The target, a DUF1579 domain-containing protein, poses a problem of mixed chemistry. The site combines a helical surface rich in alanine and threonine with charged side chains and neighboring loops. Small residues offer little to grip, while buried polar groups need partners to replace the water they lose. A 63-residue minibinder has to meet both demands and keep its own fold.

Target sequence: MTYLTPQQARKEMFALVATTWAAKAGAIVSPIPEVRYQGVEEAKVPGADKFWMRAGTTTVTTRQSGHALPEGPDGSPVVFTNYGFITLQIFAPMKGKDVWAKGELLAELGQCMFMASETGGSVWFRNPRIREINNDGTWFRWNVIADYQFDQVKGS

Starting binder: SSINWKKMYEILLKEYPDSDNPILKAILKFMKENKDKLGSIQFPEKLGDFIIKFSKEYYKKLQ

Predicted structure:
Amino acid sequence: MTYLTPQQARKEMFALVATTWAAKAGAIVSPIPEVRYQGVEEAKVPGADKFWMRAGTTTVTTRQSGHALPEGPDGSPVVFTNYGFITLQIFAPMKGKDVWAKGELLAELGQCMFMASETGGSVWFRNPRIREINNDGTWFRWNVIADYQFDQVKGS
Amino acid sequence: SSINWKKMYEILLKEYPDSDNPILKAILKFMKENKDKLGSIQFPEKLGDFIIKFSKEYYKKLQ
Repeated sequence: MTYLTPQQARKEMFALVATTWAAKAGAIVSPIPEVRYQGVEEAKVPGADKFWMRAGTTTVTTRQSGHALPEGPDGSPVVFTNYGFITLQIFAPMKGKDVWAKGELLAELGQCMFMASETGGSVWFRNPRIREINNDGTWFRWNVIADYQFDQVKGS
Repeated sequence: SSINWKKMYEILLKEYPDSDNPILKAILKFMKENKDKLGSIQFPEKLGDFIIKFSKEYYKKLQ
């Protein structure tokens, strides 16, 4: 069974990110930088002296790709393939020792998270890449971006 | 090859046996408590829900 709902796929991707970050980010920055997740309300922005990260997903396209047959007397479920991308926004403080280099290493860690072909479920990743972003006056920034896909059965 | 969460748990135990990181400790405890379910397709969703809640509460306390 390789079918997911969009909510299951997002949570699976966030579980991969959070687990890998918790295991490895502390070797770059201690204490481990905070991760915030799209759709979760946060009362305050982290302090300007903190490293942190925000994870989010964007659905780009959903395409009908087949039927999950055999069709029963209650009608045939339809398989859709969801395509999108996951973005990790890496924030590094603009003051402190080696903050740019540490931010770059955190971005590289983020990129490596998506070099496996799957999350251990049914989400596939391709083309993980890092984009340096102009700073906003508070933070040095990188976006780690990976394309994803997963199959969904509609009506389940 | 694909990552599965049972293999992930084994790797984390081997590579980070003495971590004092509260978030990683909580993740490993959750995986241990769900050891018989690490191969299920629902486990990553449950882990994601747990991590989001735990991380929010942990960082709220640090303020």

All structures here are computed, so every effect on binding is a prediction rather than a measurement. Each trial mutates the working design, the best binder found up to that point, and is judged against it.

## Trial 1: S2G and G48Q

In the binder's N-terminal loop, Ser2 only grazes target Glu118. Gly48, in its third helix, makes slight contact with target Lys11 and Ala15. Together, S2G and G48Q seem to help predicted binding greatly, and both enter the working design.

Gly2 has no persistent partner, but Gln48 lies against target Lys11, Phe14, Ala15 and Tyr37. Elsewhere, binder Lys7 gains a hydrogen bond to the target's Glu118 backbone, binder Ile41 and Leu62 reach target Gln8 and Pro31 respectively, and binder Leu47 eases away from Ala15. Glutamine plausibly fills space that glycine leaves empty, although neither mutation is tested alone.

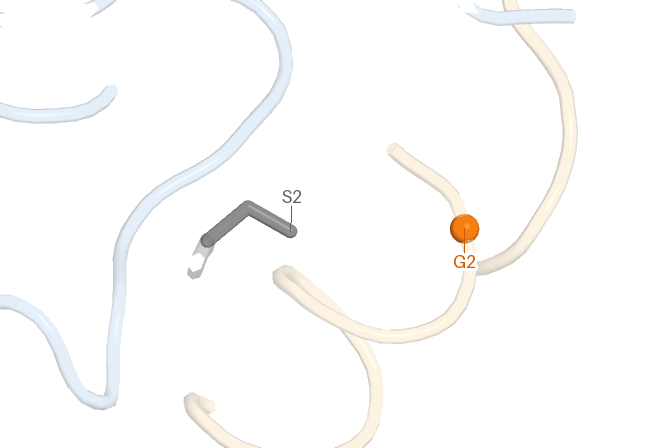
S2G is shown with no target residue near enough to draw; close-ups color the old side chain gray, the new one orange and target residues blue. These views use one predicted model apiece and draw its polar contacts as dashes; the text goes by what most predictions agree on, which may be fewer bonds.

## Trial 2: M8W

Met8, in the binder's first helix, rests against target Thr19. Under M8W, predicted affinity falls sharply, and the working design stands. The variant has no reliable bound structure. Tryptophan is larger and more rigid than methionine, but the contacts do not establish why it fares poorly here.

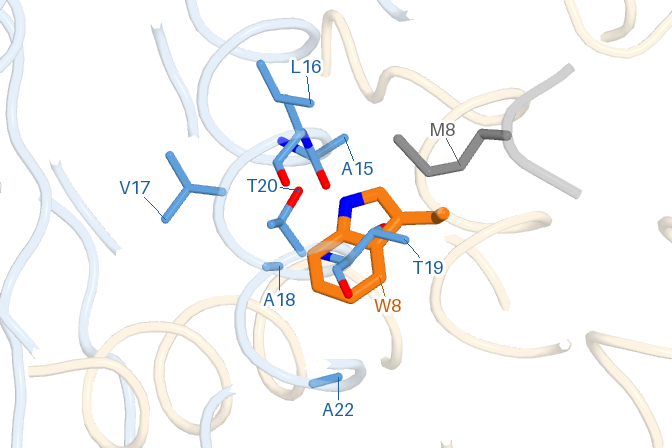
M8W is overlaid on the earlier pose, near target Leu16, Thr19 and Thr20.

## Trial 3: N4T and I51T

The binder's loop residue Asn4 touches target Thr119, and Ile51 in its third helix covers target Ala18. The predicted effect of N4T with I51T is a large reduction in binding, so neither is kept. No dependable pose emerges. Threonine at position 51 would offer less nonpolar surface to the alanine methyl group, but either mutation could be responsible.

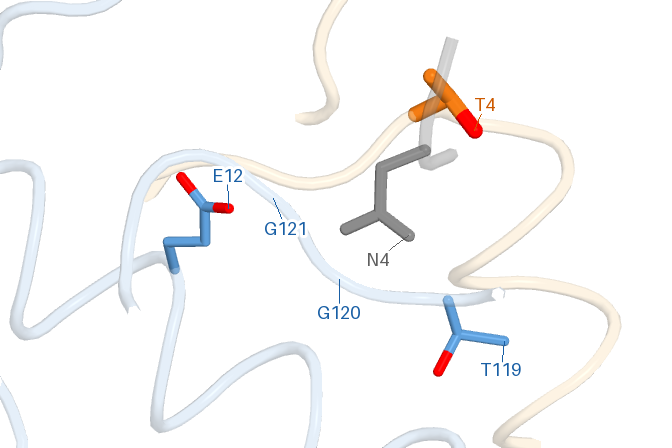
N4T is overlaid on the earlier pose, near target Glu12, Thr119 and Gly120.

## Trial 4: I51Y

Here the binder's Ile51, the partner of target Ala18, changes alone. Predicted binding after I51Y is much worse than that of the working design, and isoleucine stays. The model cannot place the variant with confidence. With both threonine and tyrosine appearing in weaker designs, this position probably suits a medium-sized aliphatic group.

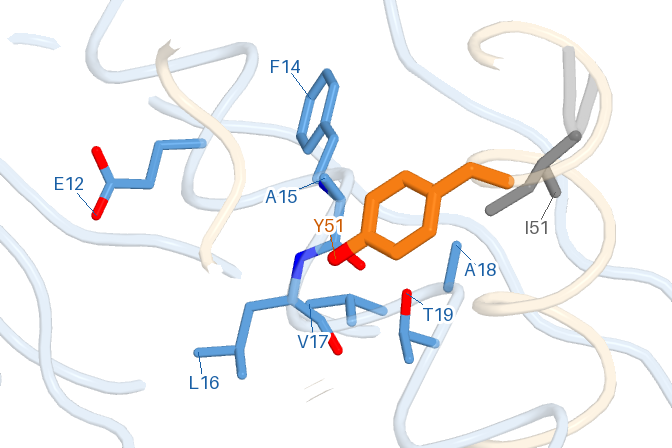
I51Y is overlaid on the earlier pose, near target Phe14, Ala15 and Ala18.

## Trial 5: N4D

Binder Asn4 lies against Thr119 in a target loop, and aspartate keeps its shape while adding a negative charge. The N4D change seems to help predicted binding, and it joins the working design.

Asp4 only brushes Thr119, and binder Lys7 loses its hydrogen bond to the target's Glu118 backbone, so the contacts do not explain the gain. Aspartate often stabilizes the start of a helix, and it may do so for the one beginning at binder Trp5.

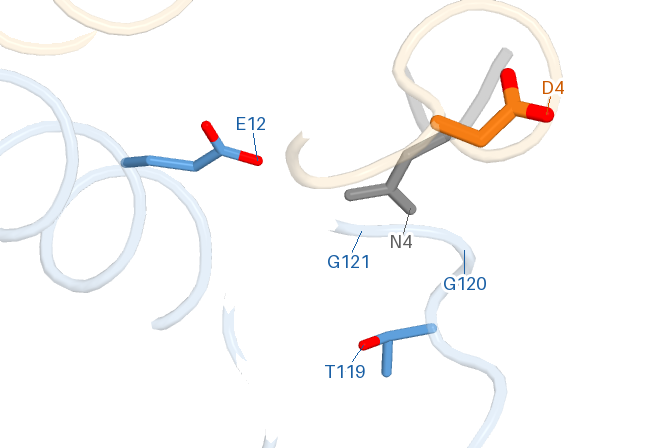
N4D is shown near target Glu12, Thr119, Gly120 and Gly121.

## Trial 6: S1M

Ser1, at the binder's tip, lightly touches target Met1, Thr2 and Ser122. Under S1M, modeled affinity drops steeply, and serine is retained. The complex has no trustworthy pose. A long nonpolar side chain may be hard to accommodate here, though such faint original contacts explain little about so large a loss.

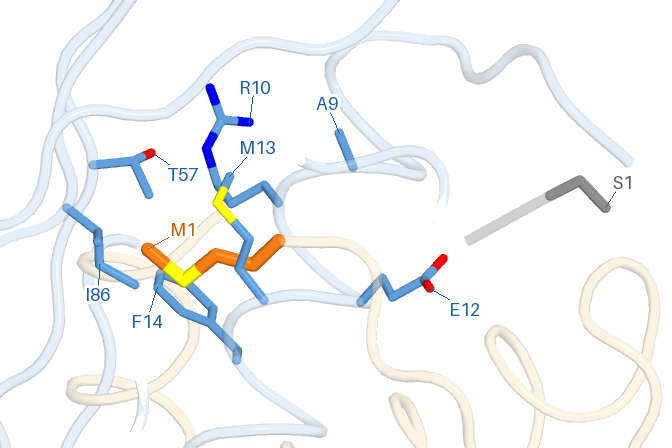
S1M is overlaid on the earlier pose, near target Arg10, Glu12 and Met13.

## Trial 7: N21T

Asn21, in the loop before the binder's second helix, hydrogen-bonds to the backbone of target Ala22 and touches target Ile32. The computed effect of N21T on binding is a large reduction, and the mutation is dropped.

The binder shifts, leaving Thr21 without a lasting partner. Binder Trp5, Met8 and Gln48 also lose their respective contacts with target Leu16, Thr19 and Lys11. The asparagine amide probably helps fix the binder's position, with a reach and geometry that threonine cannot copy.

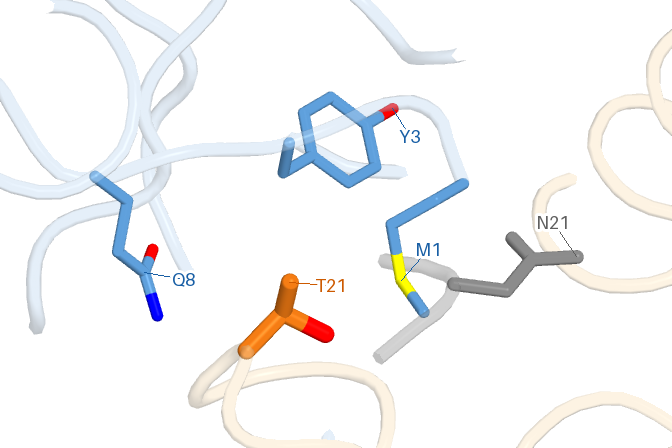
N21T is shown with the old binder overlaid on the new pose, near target Met1, Tyr3 and Gln8.

## Trial 8: P44S and Q48F

In the binder's third helix, Pro44 contacts target Glu12. Gln48 meets target Lys11, Phe14, Ala15 and Tyr37, and in the working design also hydrogen-bonds to the Ala15 backbone. Predicted binding after P44S and Q48F is on par with that of the working design, which remains unchanged.

Ser44 still touches Glu12. Phe48 gives up the hydrogen bond but keeps the packing and extends it to target Val40. Meanwhile binder Ile3 loses a backbone hydrogen bond to target Glu12, and binder Trp5 and Met8 part from target Leu16 and Thr19. The gains and losses may cancel.

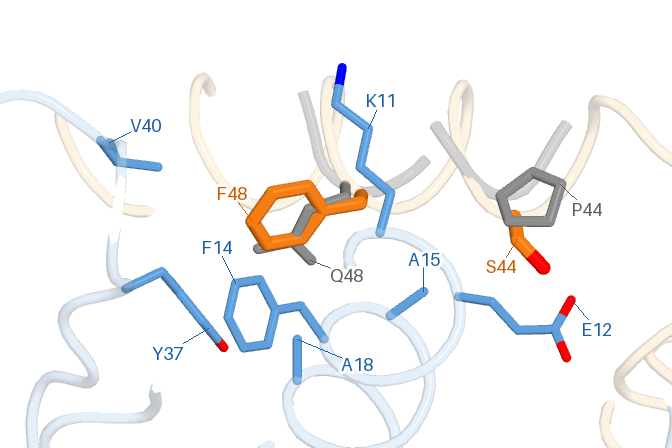
Q48F and P44S are shown near target Lys11, Glu12, Phe14, Tyr37 and Val40.

## Trial 9: Y16N and N21E

Both positions lie in the loop between the binder's first two helices. Tyr16 leans on target Ala23, while Asn21 bonds to the target's Ala22 backbone and contacts Ile32. Y16N with N21E seems to hurt predicted binding badly, and both are discarded.

No convincing complex forms in the model. One mutation removes an aromatic surface and the other a hydrogen-bond donor. The result fits a need for asparagine at position 21, but their effects cannot be separated.

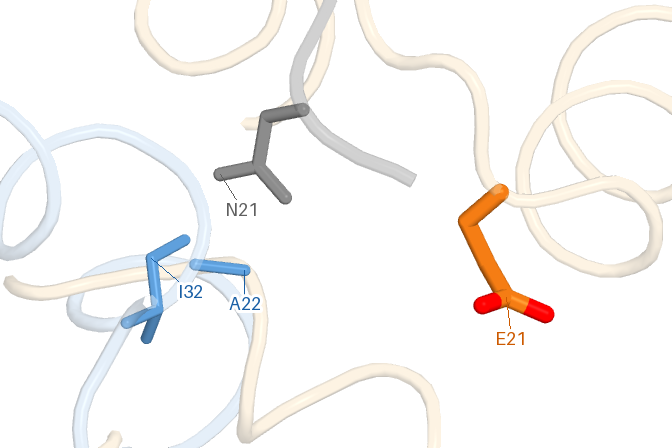
N21E is overlaid on the earlier pose, near target Ala22 and Ile32.

## Trial 10: I27F

Ile27, in the binder's second helix, sits against target Thr19. Under I27F, expected affinity goes down substantially, so isoleucine remains. The variant's placement is uncertain. Phenylalanine is also hydrophobic, which suggests a problem of shape: its ring may crowd the target helix or the binder's own core.

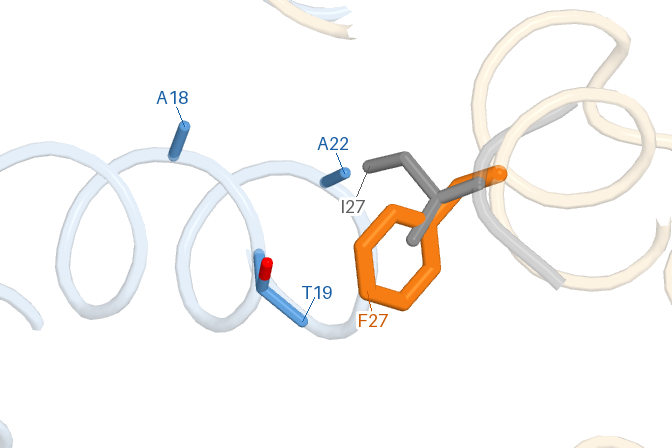
I27F is overlaid on the earlier pose, near target Ala18, Thr19 and Ala22.

## Trial 11: L47Y

Leu47, in the binder's third helix, makes only glancing contact with target Ala15 and Thr19. The predicted effect of L47Y is a severe reduction in binding, and it is not adopted. The model finds no secure pose. Light contact need not mean spare room, and leucine may be supporting the binder's fold in a space unsuited to a phenol ring.

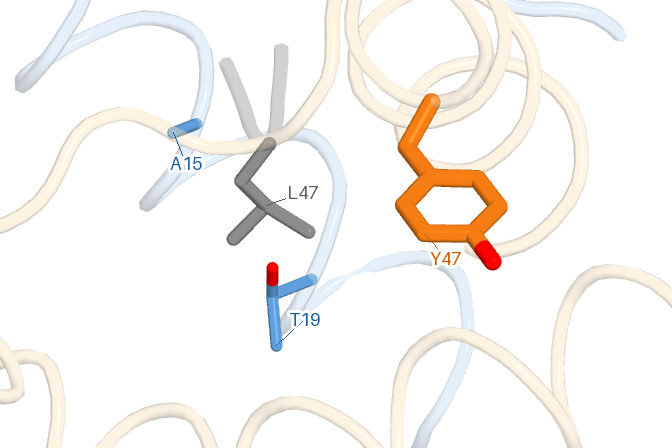
L47Y is overlaid on the earlier pose, near target Ala15 and Thr19.

## Trial 12: I41F

Ile41, in the loop before the binder's third helix, skims target Tyr3 and Gln8. Modeled binding after I41F is worse than that of the working design, which keeps isoleucine. Yet Phe41 makes fuller contact, settling against target Thr2, Leu4 and Gln8. These contacts do not account for the decline, and they show that touching more of the target need not improve a design.

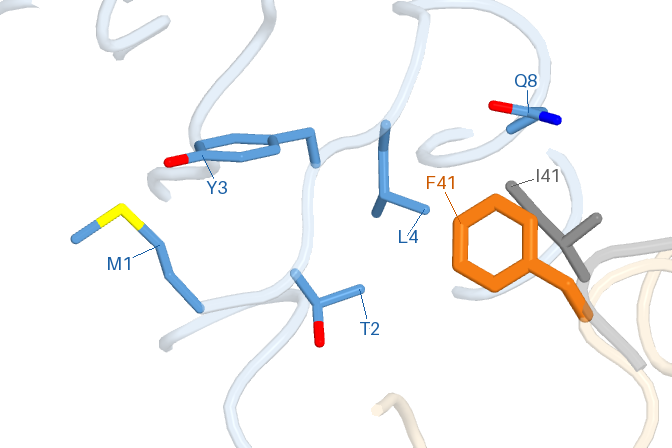
I41F is shown near target Thr2, Tyr3, Leu4 and Gln8.

## Trial 13: M8W

Binder Met8, which contacts target Thr19, is again replaced by tryptophan, now with Asp4 present. The M8W change seems to help predicted binding, and it is carried forward.

Trp8 hydrogen-bonds to target Thr19 and spreads across Thr19, Thr20 and Thr119. Binder Tyr16 gains target Lys24, while binder Trp5 loses Thr19 and binder Ile3 loses its backbone bond to Glu12. The indole appears to suit this threonine patch, offering a broad face for methyl groups and an NH for hydrogen bonding. Only N4D distinguishes this variant from that of trial 2, so the benefit may depend on Asp4, though the reversal could also reflect variability in the prediction.

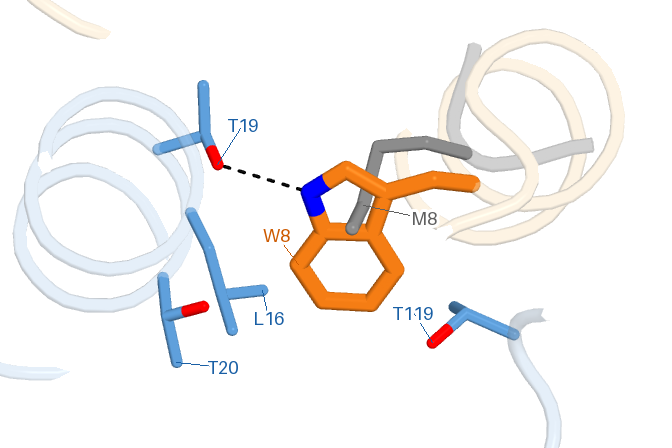
M8W is shown near target Leu16, Thr19, Thr20 and Thr119.

## Trial 14: E45Q and Q63R

Glu45, in the binder's third helix, lies against target Lys11, whereas the terminal Gln63 has no regular partner. Under E45Q and Q63R, predicted affinity falls a long way, and neither is retained. No reliable pose is found. Both mutations make the binder more positive, and losing an acid beside Lys11 is a plausible cause, although it is not isolated.

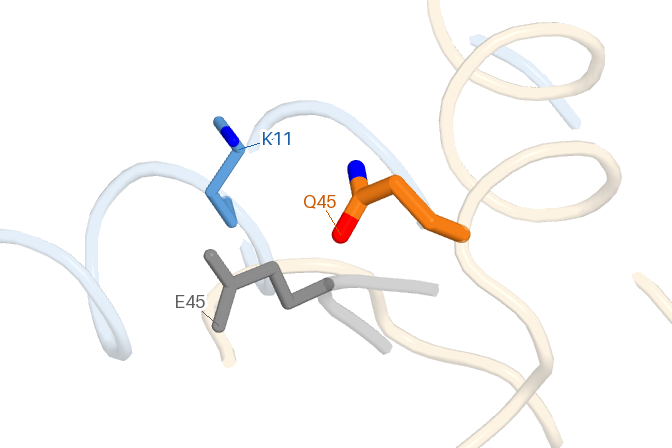
E45Q is overlaid on the earlier pose, beside target Lys11.

## Trial 15: Q48R and Y59Q

Binder Gln48 occupies the patch formed by target Lys11, Phe14, Ala15 and Tyr37. Farther along the same helix, Tyr59 hydrogen-bonds to the backbone of target Ile32 and Pro33 and rests on Pro33 and Glu34. The computed effect of Q48R with Y59Q is a large reduction in binding, so the working design stands.

The bound structure is left unresolved. Arginine could repel Lys11, and glutamine lacks the ring and reach of tyrosine. Either could account for the loss.

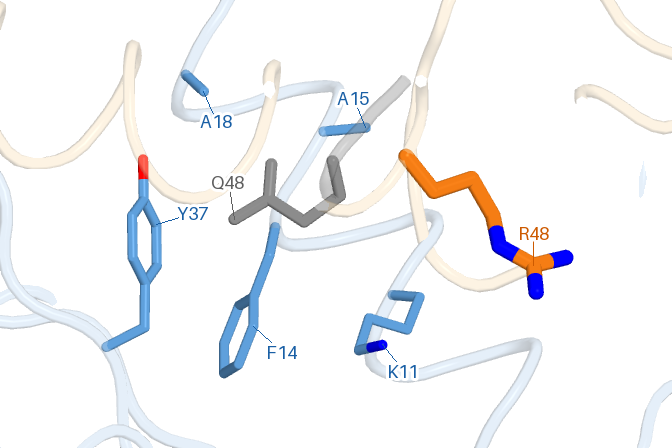
Q48R is overlaid on the earlier pose, near target Lys11, Phe14, Ala15 and Tyr37.

## Trial 16: W5V

Trp5 begins the binder's first helix, hydrogen-bonding to target Glu12 and covering Glu12, Ala15 and Leu16. Predicted binding after W5V is much weaker than that of the working design, and tryptophan stays. The model gives no credible pose. Valine can neither span this surface nor donate a side-chain hydrogen bond, which probably explains the loss.

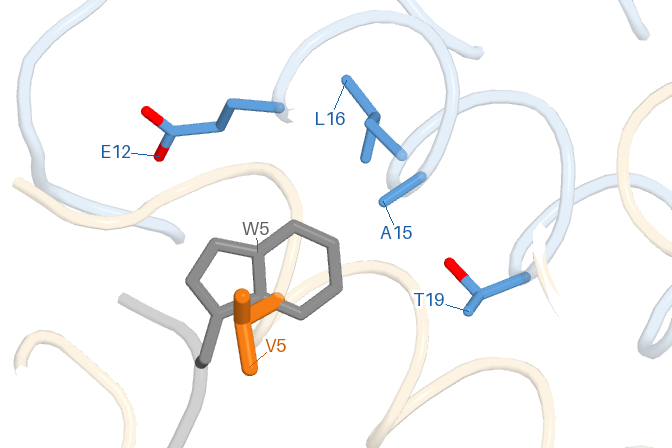
W5V is overlaid on the earlier pose, near target Glu12, Ala15 and Leu16.

## Trial 17: Q48M

Binder Gln48 combines packing against target Lys11, Phe14, Ala15 and Tyr37 with a hydrogen bond to the Ala15 backbone. The Q48M change seems to do little to predicted binding, and glutamine is kept.

Met48 preserves the packing without that bond, while binder Gly2 and Ile3 gain backbone hydrogen bonds to target Ser122 and Glu12 respectively. Together with the phenylalanine variant, this suggests that filling the patch matters more than the amide does.

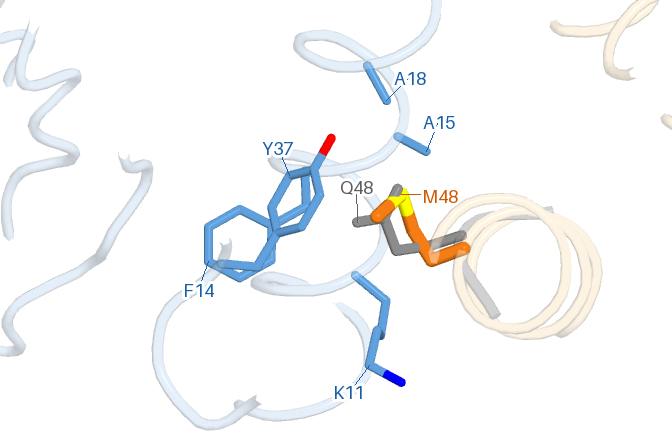
Q48M is shown near target Lys11, Phe14, Ala15 and Tyr37.

## Trial 18: Q48I

Isoleucine now replaces binder Gln48 at the same patch of target Lys11, Phe14, Ala15 and Tyr37. Under Q48I, modeled affinity goes down sharply, and the mutation is set aside.

Ile48 keeps Phe14, Ala15 and Tyr37 but loses Lys11 and the hydrogen bond. Binder Tyr59 gains packing with target Ile32, and binder Ile3 loses target Leu16. Since methionine manages without the bond, the likelier difficulty is isoleucine's shorter reach and its branch next to the backbone.

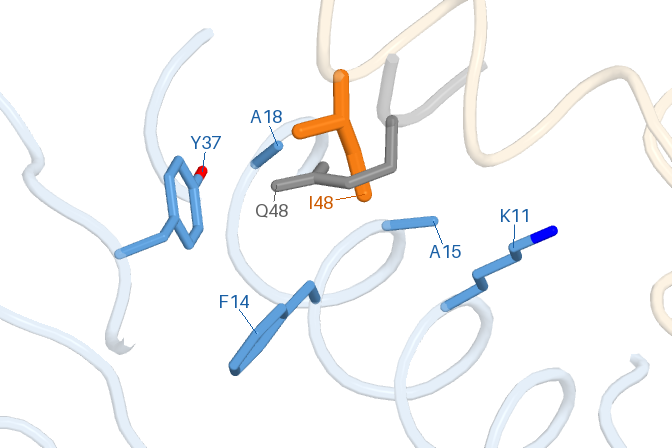
Q48I is shown near target Lys11, Phe14, Ala15 and Tyr37.

## Trial 19: I3T

Ile3, in the binder's N-terminal loop, contacts target Glu12, Leu16 and Thr119 and shares a main-chain hydrogen bond with target Gly120. The predicted effect of I3T on binding is about neutral, and the working design is unchanged. Thr3 loses the packing but still hydrogen-bonds to the Gly120 backbone, suggesting that this link matters more than the nonpolar side chain.

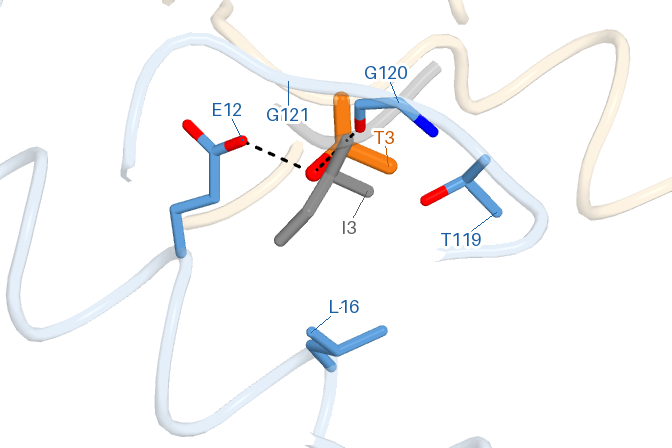
I3T is shown near target Glu12, Leu16, Thr119 and Gly120.

## The design and its target

The best design overall comes from trial 13 and carries S2G, N4D, M8W and G48Q. Its interface is modeled with confidence, and it is predicted to bind much better than the starting binder.

Final binder: SGIDWKKWYEILLKEYPDSDNPILKAILKFMKENKDKLGSIQFPEKLQDFIIKFSKEYYKKLQ

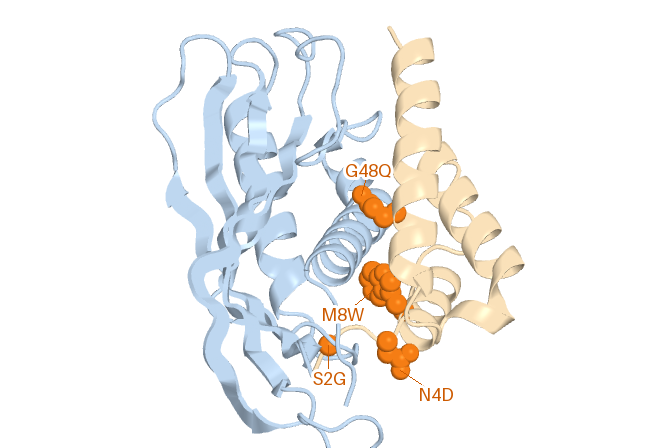
The final complex shows the target in pale blue, the binder in pale orange and the side chains that differ from the start as orange spheres.

The predictions favor broad coverage of the target helix from Lys11 to Lys24. Binder Trp5 serves target Glu12, Ala15 and Leu16, and Trp8, when Asp4 is present, serves the threonine patch. Binder position 48 suits glutamine or methionine, and apparently phenylalanine, all of which reach from target Lys11 to Tyr37. Close by, the modeled interface keeps binder Glu45 and Asp49 at Lys11, with Asp49 forming a salt bridge.

At the edges, the predictions favor hydrogen bonds to the target's backbone: from binder Asn21 to Ala22, from binder Tyr59 to Ile32 and Pro33, and from the binder's N-terminal main chain to Gly120. The support for Tyr59 and Glu45 is less direct, since each is changed only alongside another residue.

The models favor keeping aliphatic side chains at binder positions 27, 41, 47 and 51, where aromatic replacements all weaken predicted binding. They also argue against methionine at position 1, valine at 5, threonine at 21, isoleucine at 48 and, more tentatively, added positive charge near target Lys11.